A nanobody against PH0883 from Pyrococcus horikoshii

The target was PH0883, a member of the SufBD family of iron-sulfur cluster assembly proteins from Pyrococcus horikoshii. Its binding site lay on a helical stretch near the C terminus and on the neighbouring strand and loops.

Target sequence: MLLNGEDGSMTIKINHVKEYEALVEIYKKEGLDTSLFGNRIAAIIISGDKIIGLNSVPGVKIRGEEVENGVKADIEIADNVKLPFPIHLCTGYLRSEGYQKVIFNIKIGKNSIVKFTSHCIFPYAKDFSHEALTSIKVGENSWVSYEDEHIHGEGVRMISKTEIELNKNARYTGKFSLTKHRAKELKLEMIANLGERSVLELESKVKAVKDDSVEVREVAYLKGAYSRANLKSTVIAFDEARANVVNEAYGFGDYAKGHVECHEIVKGNADVQTVPLLRVKNDKAELTHEASIGRINEAQLMQLMAKGLTDEEATELIIRGLLGEY

Starting nanobody sequence: EVQLVESGGGLVQPGGSLTLSCAASGFTFSSYALAWYRQAPGKKRELVAGITSGGSTVYMDSVKGRFTISRDNAKNSVYLQMNSLRAEDTAVYYCAAKLWYRGSFDYWGQGTLVTVSS

Co-folded model of the target and the binder:
Amino acid sequence: MLLNGEDGSMTIKINHVKEYEALVEIYKKEGLDTSLFGNRIAAIIISGDKIIGLNSVPGVKIRGEEVENGVKADIEIADNVKLPFPIHLCTGYLRSEGYQKVIFNIKIGKNSIVKFTSHCIFPYAKDFSHEALTSIKVGENSWVSYEDEHIHGEGVRMISKTEIELNKNARYTGKFSLTKHRAKELKLEMIANLGERSVLELESKVKAVKDDSVEVREVAYLKGAYSRANLKSTVIAFDEARANVVNEAYGFGDYAKGHVECHEIVKGNADVQTVPLLRVKNDKAELTHEASIGRINEAQLMQLMAKGLTDEEATELIIRGLLGEY
Amino acid sequence: EVQLVESGGGLVQPGGSLTLSCAASGFTFSSYALAWYRQAPGKKRELVAGITSGGSTVYMDSVKGRFTISRDNAKNSVYLQMNSLRAEDTAVYYCAAKLWYRGSFDYWGQGTLVTVSS
């Protein structure tokens, strides 16, 4: 049954209050922003295959449909909308085992400025598969920011596929982060088509530990004249983890400009492979790449520990140095 | 069964010398970093000396120039030569081993007491 939030009124199903409150407590525990559950925030709150919270605001329509093993949501932002607060997308699964599929179709009108804050909340997962399909279409002259931070248990298998379409002068900034919790098995794919004078910035950060397996693929098709893309992937891999990162850029438009940047930090026997694929299809287009691979030095680690740091503290300091984030 | 067995502790006068030994079994010794820790009553346990799997050594500041850590992979043993001993070196000394890329030491010995007293 769809929750009614079409007119911008806050709608929360009462018979799901305990599950809603459990999600809020997880946000508190993990240091996430609980103001995202406020009455003035356009939001869809999912747990399992149920919509447990739904709110639209002026200029934003959110319609959700409960489907087998998940939720399908359509999110529409009108023309000329500048939101003071983020749109909140919360995808929860509070059981230890199962499967969830979520489909988001997002359309932003012309001349609009919006931010999405997305969280996937799977803290107790031991044997859980999650599939996410996201389509984002950004109208002319609009600016979208999309931040995605995940909280996972020890046994999540995640496949996430995102398609982004940027119309003339549109801008999209996307960030994905899974660094504080177990990746286990992660497949991310993001494909973007850039119109004239559009701008894409994507950043992903993943930490892989133990026997984790991570695959990341980010693709930019710079079709319009003066389109610009910057793709940045950071992978930190410990133990026996395996990561494969493929960043692709295709320069079709006159004066299209793309940059691909991969940073890998390795500790132990982890295996990280990165593959930039750059294809210039227009002699007025420019595509560049940068890659760095840093390995944590055993002697340096022990030297810091002899000065009183814990292994974790010393490791963190070395990582910051290798990434240039001082 | 994994074991780290320290030996060589005892009573020694200030300015004296002592050699601690730690015999290891039950794991691939050459792959591990080794360390000597110490703990005096009422104090935090502190890393005294460490040696990497590749043989590089590190020392806490107060023991540099006086203590020497070494390892013998053929004998699965790590040693701590302690010279010019001082009263503040009095502690229980522990041998520890870790795969260096893990967050904590994997294995610890039971400890051996070193007392520096006249």

Every structure described here, and every gain, loss or tie in binding, came from computation and was never measured. Residues are numbered sequentially along each chain, without an antibody numbering scheme, so positions up to 118 in this account belong to the nanobody and those above 200 to the target.

In the starting complex, A33 of CDR1 rested against target M302, and framework L47 against M305 and A306. In CDR2, T52 lay against E298 and A299, S53 hydrogen-bonded to E298, and V58 covered M302, Q303 and A306. In CDR3, K98 formed a salt bridge with D311, W100 lay across K267, I296 and E298, Y101 met D239, K267 and G268, and F105 touched M305. A script chose the changes, and each mutant was built on and compared with the best design up to that point, called the baseline.

As far as binding the target went, the combination of A97K, K98I and F105Y was predicted to be detrimental. This CDR3 mutant could not be placed on the target with confidence. Isoleucine could not have kept the salt bridge from K98 to D311, which is one plausible cost, but the longer side chain at 97 and the added hydroxyl near M305 may also have mattered.

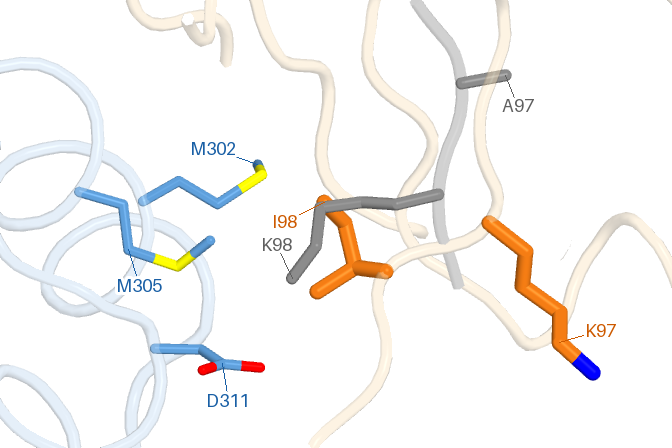
K98I and A97K are shown with target M302, M305 and D311, with old side chains in gray, new ones in orange and target residues in blue. These views use one predicted model apiece and draw its polar contacts as dashes; a bond that most other predictions lack is treated as absent in the text.

By the model's reckoning, the mutant with L34T and Y101G was a weaker binder than the baseline. No reliable complex emerged. L34 of CDR1 had only grazed M302, whereas Y101 had spread against D239, K267 and G268. Removal of that ring seems the likelier cause, although the two changes were not separated.

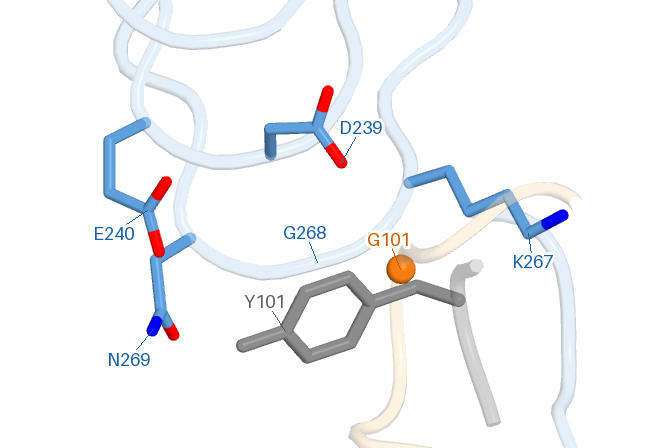
Y101G is shown with target D239, E240, K267, G268 and N269.

For A35G with F105W, predicted binding went up, and the mutant became the baseline. Position 35 in CDR1 had no lasting contact with the target in either form, while the tryptophan at 105 lay against M305 as the phenylalanine had. A broader ring offers more surface to a flexible, nonpolar methionine and may explain the gain, but an indirect effect of G35 could not be excluded.

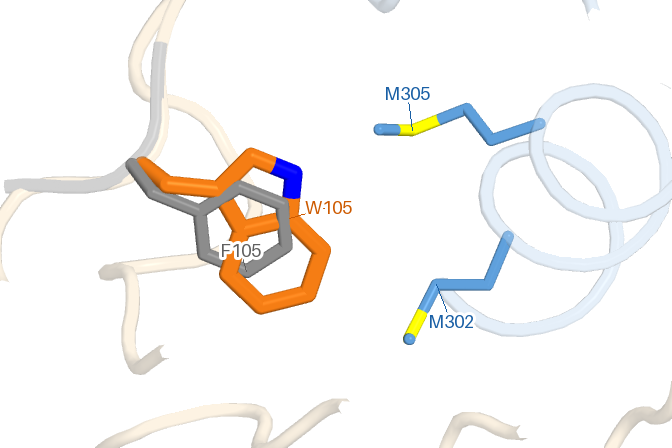
F105W is shown with target M302 and M305.

The single change T52Y was predicted to be severely detrimental to binding. The compact CDR2 threonine had sat directly against E298 and A299 of the helix, and with tyrosine there the model found no convincing arrangement. The simplest inference is that this position had no room for a large ring.

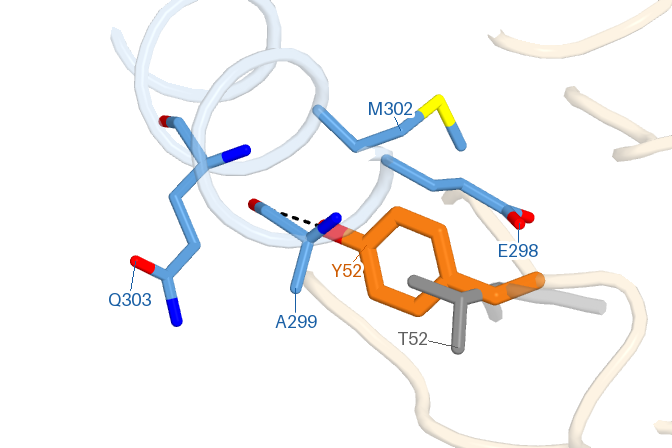
T52Y is shown with target E298, A299, M302 and Q303.

The mutant with S56T and W100F was modelled as a weaker binder than the baseline. In CDR2, T56 settled against A299, which serine had only brushed. F100 retained K267 and E298 and reached G268, but gave up the tryptophan's contacts with I296 and L301, and V58 parted from A306. The smaller ring's poorer reach toward those hydrophobic side chains was a likely cause.

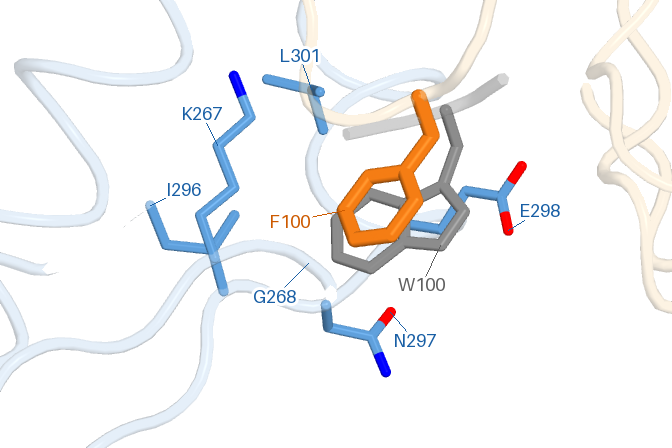
W100F is shown with target K267, G268, I296, N297, E298 and L301.

With G103K, computed binding rose slightly, and the change was carried forward. The CDR3 glycine had been in marginal contact with D311, whereas the lysine lay along E312 and formed a salt bridge with it. A positive charge suits this acidic pair. Framework K64 also came close to target K307, and that meeting of like charges may have limited the benefit.

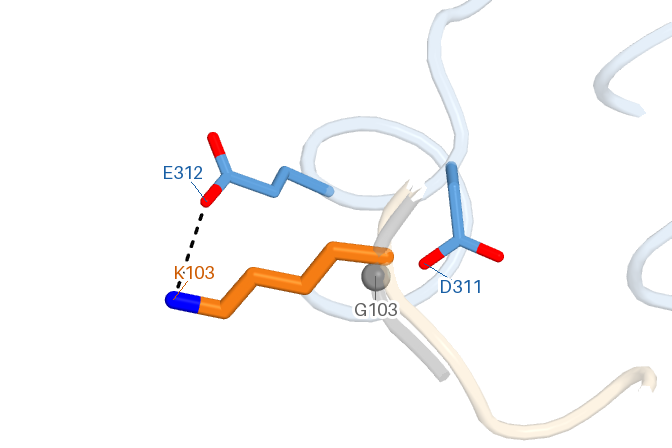
G103K is shown with target D311 and E312.

Together, S53E, Y101K and R102Y were predicted to be highly detrimental. The mutant had no dependable binding geometry, so only the old contacts offered clues. S53 had hydrogen-bonded to E298, Y101 had leaned on K267 and G268 with a backbone hydrogen bond to the former, and R102 had skimmed D311. Glutamate beside E298 and lysine beside K267 would each invite repulsion, though no single change could be blamed.

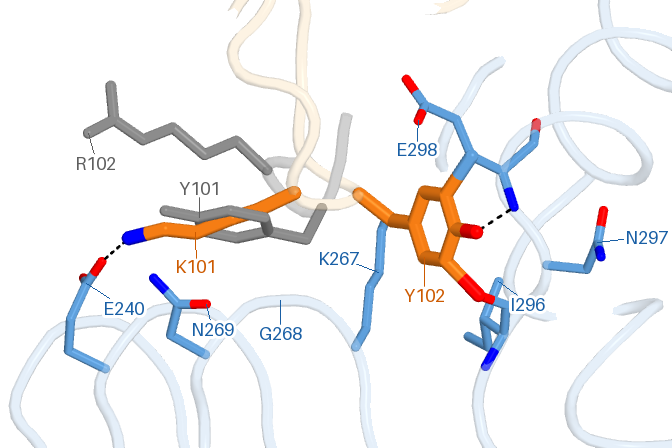
R102Y and Y101K are shown with target E240, K267, G268, N269 and I296 to E298, with the old binder laid onto the new pose.

By the model's estimate, the mutant with S56T, K103P and S104G bound about as well as the baseline, and it was not kept. T56 gained firmer contact with A299, and G104 made a backbone hydrogen bond to D311 where serine had made no steady contact. In return, proline gave up the salt bridge with E312, W100 left L301, and Y101 lost its backbone bond to K267. The gains and losses apparently cancelled.

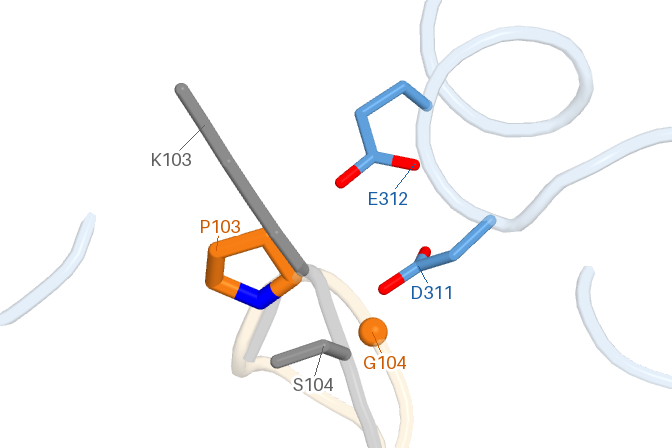
K103P and S104G are shown with target D311 and E312.

For I51E, S56V, W100K and K103R together, predicted binding was slightly down. Position 51 stayed at the fringe of M302, and V56 moved against A299. K100 kept only E298 among the tryptophan's partners, while R103 paired with D239 in place of E312. The contact of A33 with M302 and the bridge from K98 to D311 disappeared, although T52 reached M302 and Y101 reached N269. These new contacts may have cushioned the loss of the ring.

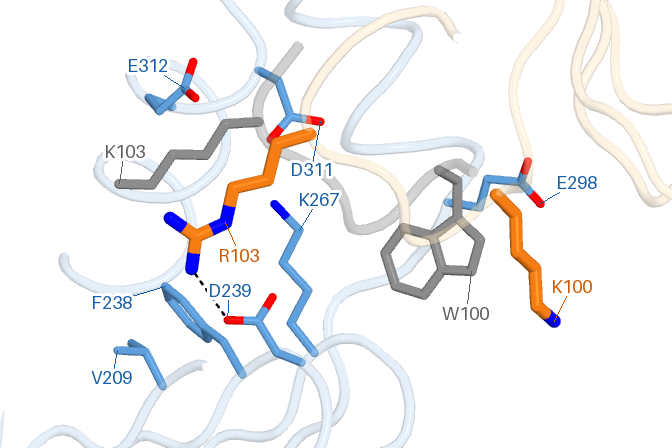
W100K and K103R are shown with target residues including D239, K267, E298, D311 and E312.

The set A33T, S56T, K103P and S104G was predicted to be slightly beneficial, and it became the baseline. T56 again met A299 and G104 bonded to D311, while P103 rested against E312 without a salt bridge. W100 again lost L301, and Y101 its backbone bond to K267. Only A33T distinguished this set from the earlier neutral one, so the small edge probably came from the threonine, which kept contact with M302 and added a hydrogen bond to E298.

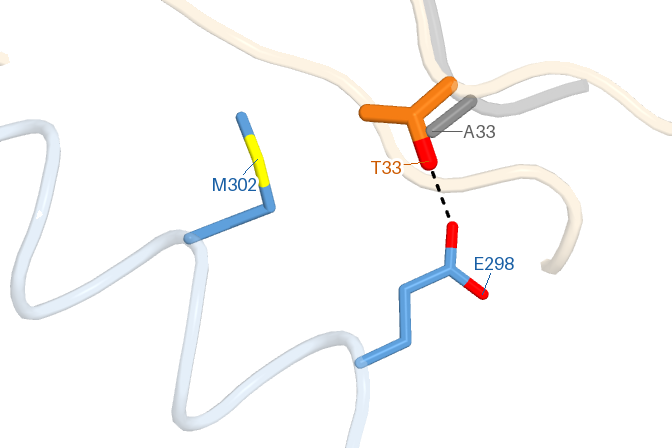
A33T is shown with target E298 and M302.

The mutant with S53K and P103R was reckoned by the model to be as good a binder as the baseline, which stayed in place. R103 restored a salt bridge with E312 but came near the like charge of target K207, and Y101 gained contact with D239. K53 lost the serine's hydrogen bonds and hardly engaged E298, despite their opposite charges. A gain at one position may have offset a loss at the other.

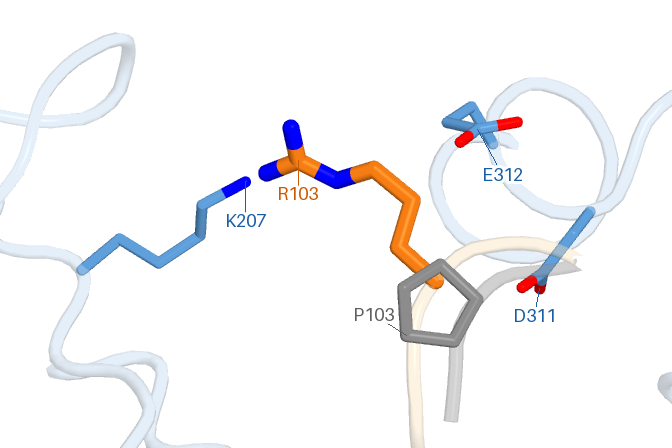
P103R is shown with target K207, D311 and E312.

For K64E alone, computed binding was flat, and the baseline was retained. Neither side chain at this framework position held a steady contact with the target. New contacts appeared in CDR3, where K98 pressed against D311, R102 formed a salt bridge with E240 and G104 made a backbone hydrogen bond to E312, but they brought no evident advantage.

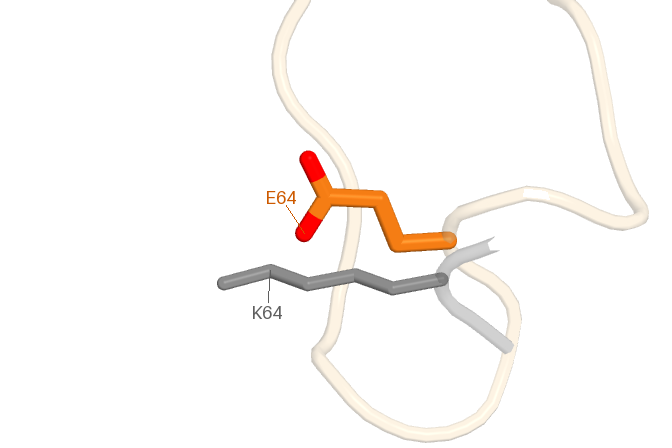
K64E is shown with no target residue close enough to be drawn.

In terms of predicted binding, T33A with K64E was neutral, and the pair was not adopted. Alanine lost the hydrogen bond to E298 and only brushed that residue and M302, while E64 stayed clear of the target and Y101 regained its backbone bond to K267. The tie suggested that the threonine's contribution was small or readily compensated.

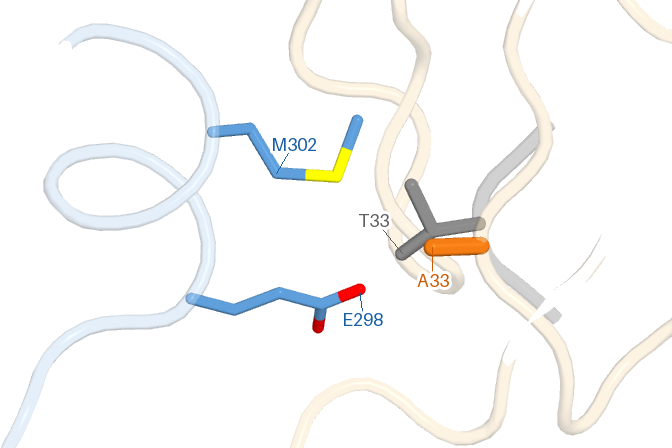
T33A is shown with target E298 and M302.

The model rated the mutant with T33A and Y101H a weaker binder than the baseline. A33 kept M302 but lost the bond to E298. H101 scarcely reached K267, where tyrosine had covered both K267 and G268. W100 shifted from K267 toward R295 and L301, and P103 left E312. Since T33A had just been tolerated, the smaller, more polar ring at 101 was the probable cause.

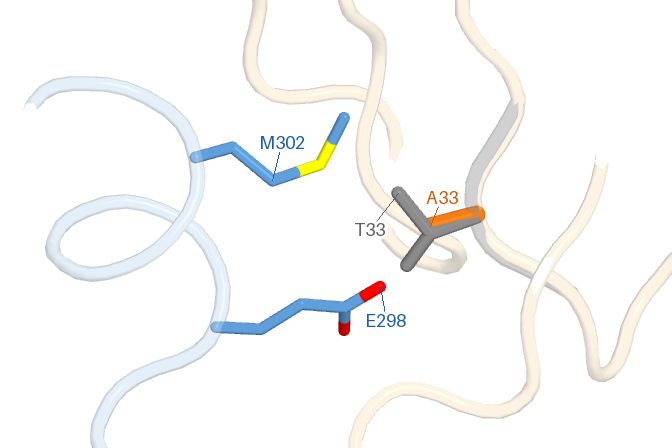
T33A is shown with target E298 and M302, with the old binder laid onto the new pose.

With S53R and K64E, predicted binding rose, and both changes entered the baseline. R53 preserved the backbone hydrogen bond to E298, lay against that residue and added a salt bridge with it. E64 still made no steady contact and had been neutral alone, which pointed to the arginine. Lysine had not formed this bridge, so the reach and flat, hydrogen-bonding face of the guanidinium group probably mattered along with its charge.

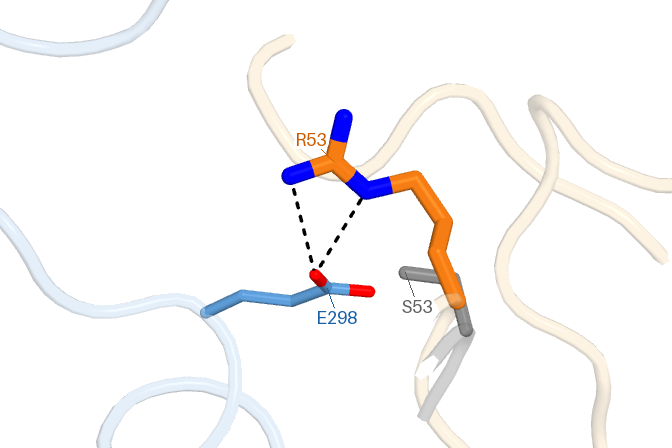
S53R is shown with target E298.

The pair S31K and L99I was predicted to be beneficial to binding and was carried forward. Neither position 31 in CDR1 nor position 99 in CDR3 had a steady target contact before or after, so direct contacts did not explain the result. Y101 recovered its backbone hydrogen bond to K267, which may reflect a small adjustment of the loop.

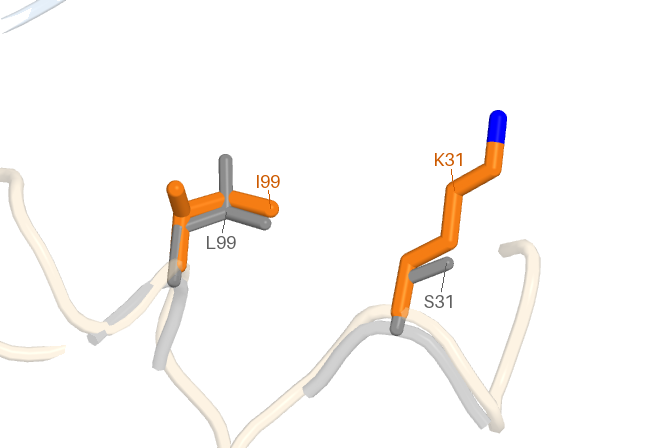
S31K and L99I are shown with no target residue close enough to be drawn.

By the model's reckoning, the mutant with T33S and G104N matched the baseline as a binder, and it was set aside. S33 kept the hydrogen bond to E298 but, lacking a methyl group, no longer met M302. N104 lost the backbone bond to D311, W100 lost N297, and W105 lost M302. The tie was not explained by these losses, which suggested that those contacts were secondary.

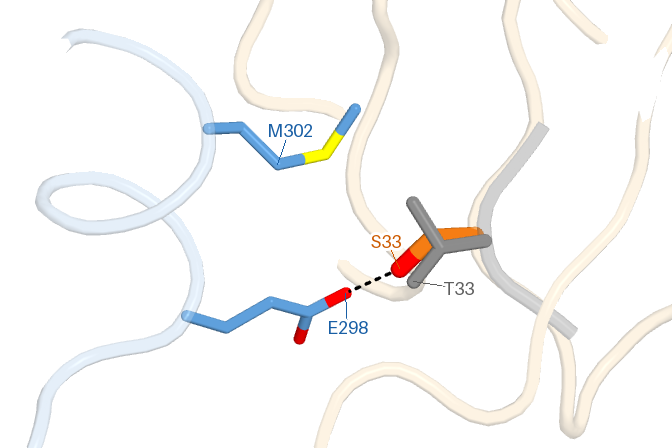
T33S is shown with target E298 and M302.

For Y101P, computed binding fell steeply. Proline kept the backbone hydrogen bond to K267 and still touched K267 and G268, but the tyrosine's contact with D239 and hydrogen bond to E240 were gone. R53 also lost its backbone bond and close fit to E298, and G104 its bond to D311, although P103 now met D311. Losing the phenol ring and constraining the backbone probably both contributed, with effects that spread beyond CDR3.

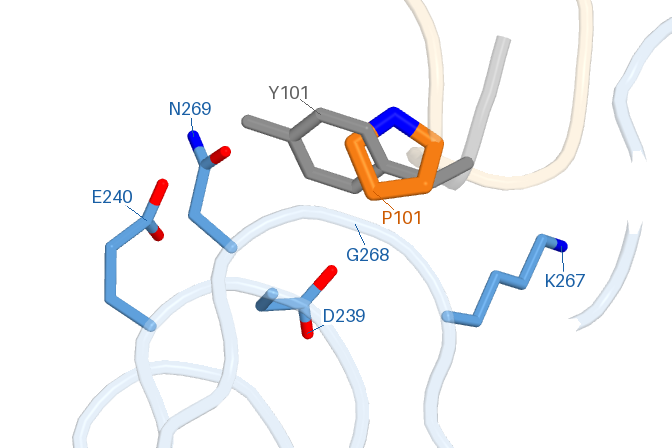
Y101P is shown with target D239, E240, K267, G268 and N269.

As for binding the target, T52N with W105V was predicted to be detrimental. N52 kept E298 and exchanged A299 for M302. V105 made no steady contact where tryptophan had spanned M302 and M305. T33 also lost M302, and R53 lost its backbone bond and close fit to E298. Valine was probably too short to cover the methionines, but the disturbance in CDR2 may have shared the cost.

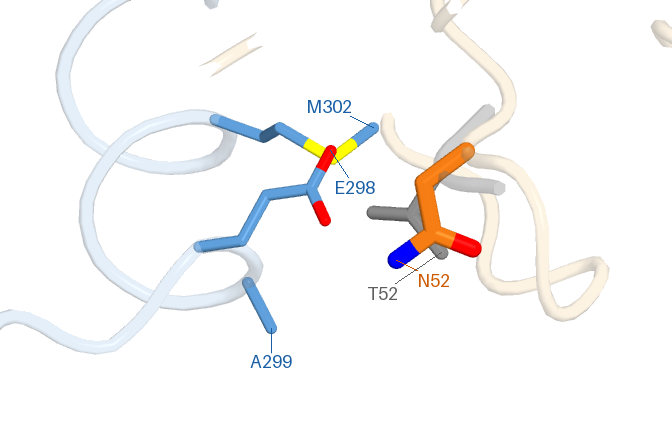
T52N is shown with target E298, A299 and M302.

The best design overall was the baseline established by S31K and L99I. It differed from the start by S31K, A33T, A35G, S53R, S56T, K64E, L99I, G103P, S104G and F105W. It was predicted to bind far better than the starting nanobody, although its interface was modelled with only moderate confidence.

Final nanobody sequence: EVQLVESGGGLVQPGGSLTLSCAASGFTFSKYTLGWYRQAPGKKRELVAGITRGGTTVYMDSVEGRFTISRDNAKNSVYLQMNSLRAEDTAVYYCAAKIWYRPGWDYWGQGTLVTVSS

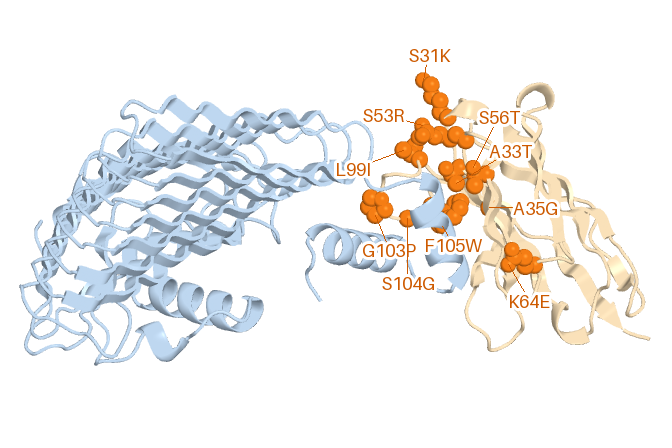
The whole final complex is shown with the target in pale blue, the binder in pale orange and the side chains that differ from the start as orange spheres.

Taken together, the predictions favored a binder that covered the nonpolar face of the target helix and supplied partners for the charges around it. Tryptophan at 105 spanned M302 and M305, with L47 and V58 extending the cover to A306 and compact threonines at 52 and 56 fitting against A299. Target E298 was best served by arginine at 53, with a minor contribution from a small hydroxyl side chain at 33. Large aromatics were preferred in CDR3, with tryptophan at 100 lying between K267 and I296 to E298, and tyrosine at 101 reaching from K267 and G268 to D239 and E240. Salt bridges from K98 to D311 and from framework D61 to K307 completed the interface, though neither was tested alone.

The predictions tolerated variety at 64, 103 and 104. They went most clearly against a bulky ring at 52 and proline at 101. Every mutant that replaced W100 or Y101 fared worse, as did those that put a small side chain at 105, an acid at 53 or a nonpolar residue at 98, although most of these warnings came from changes made in combination.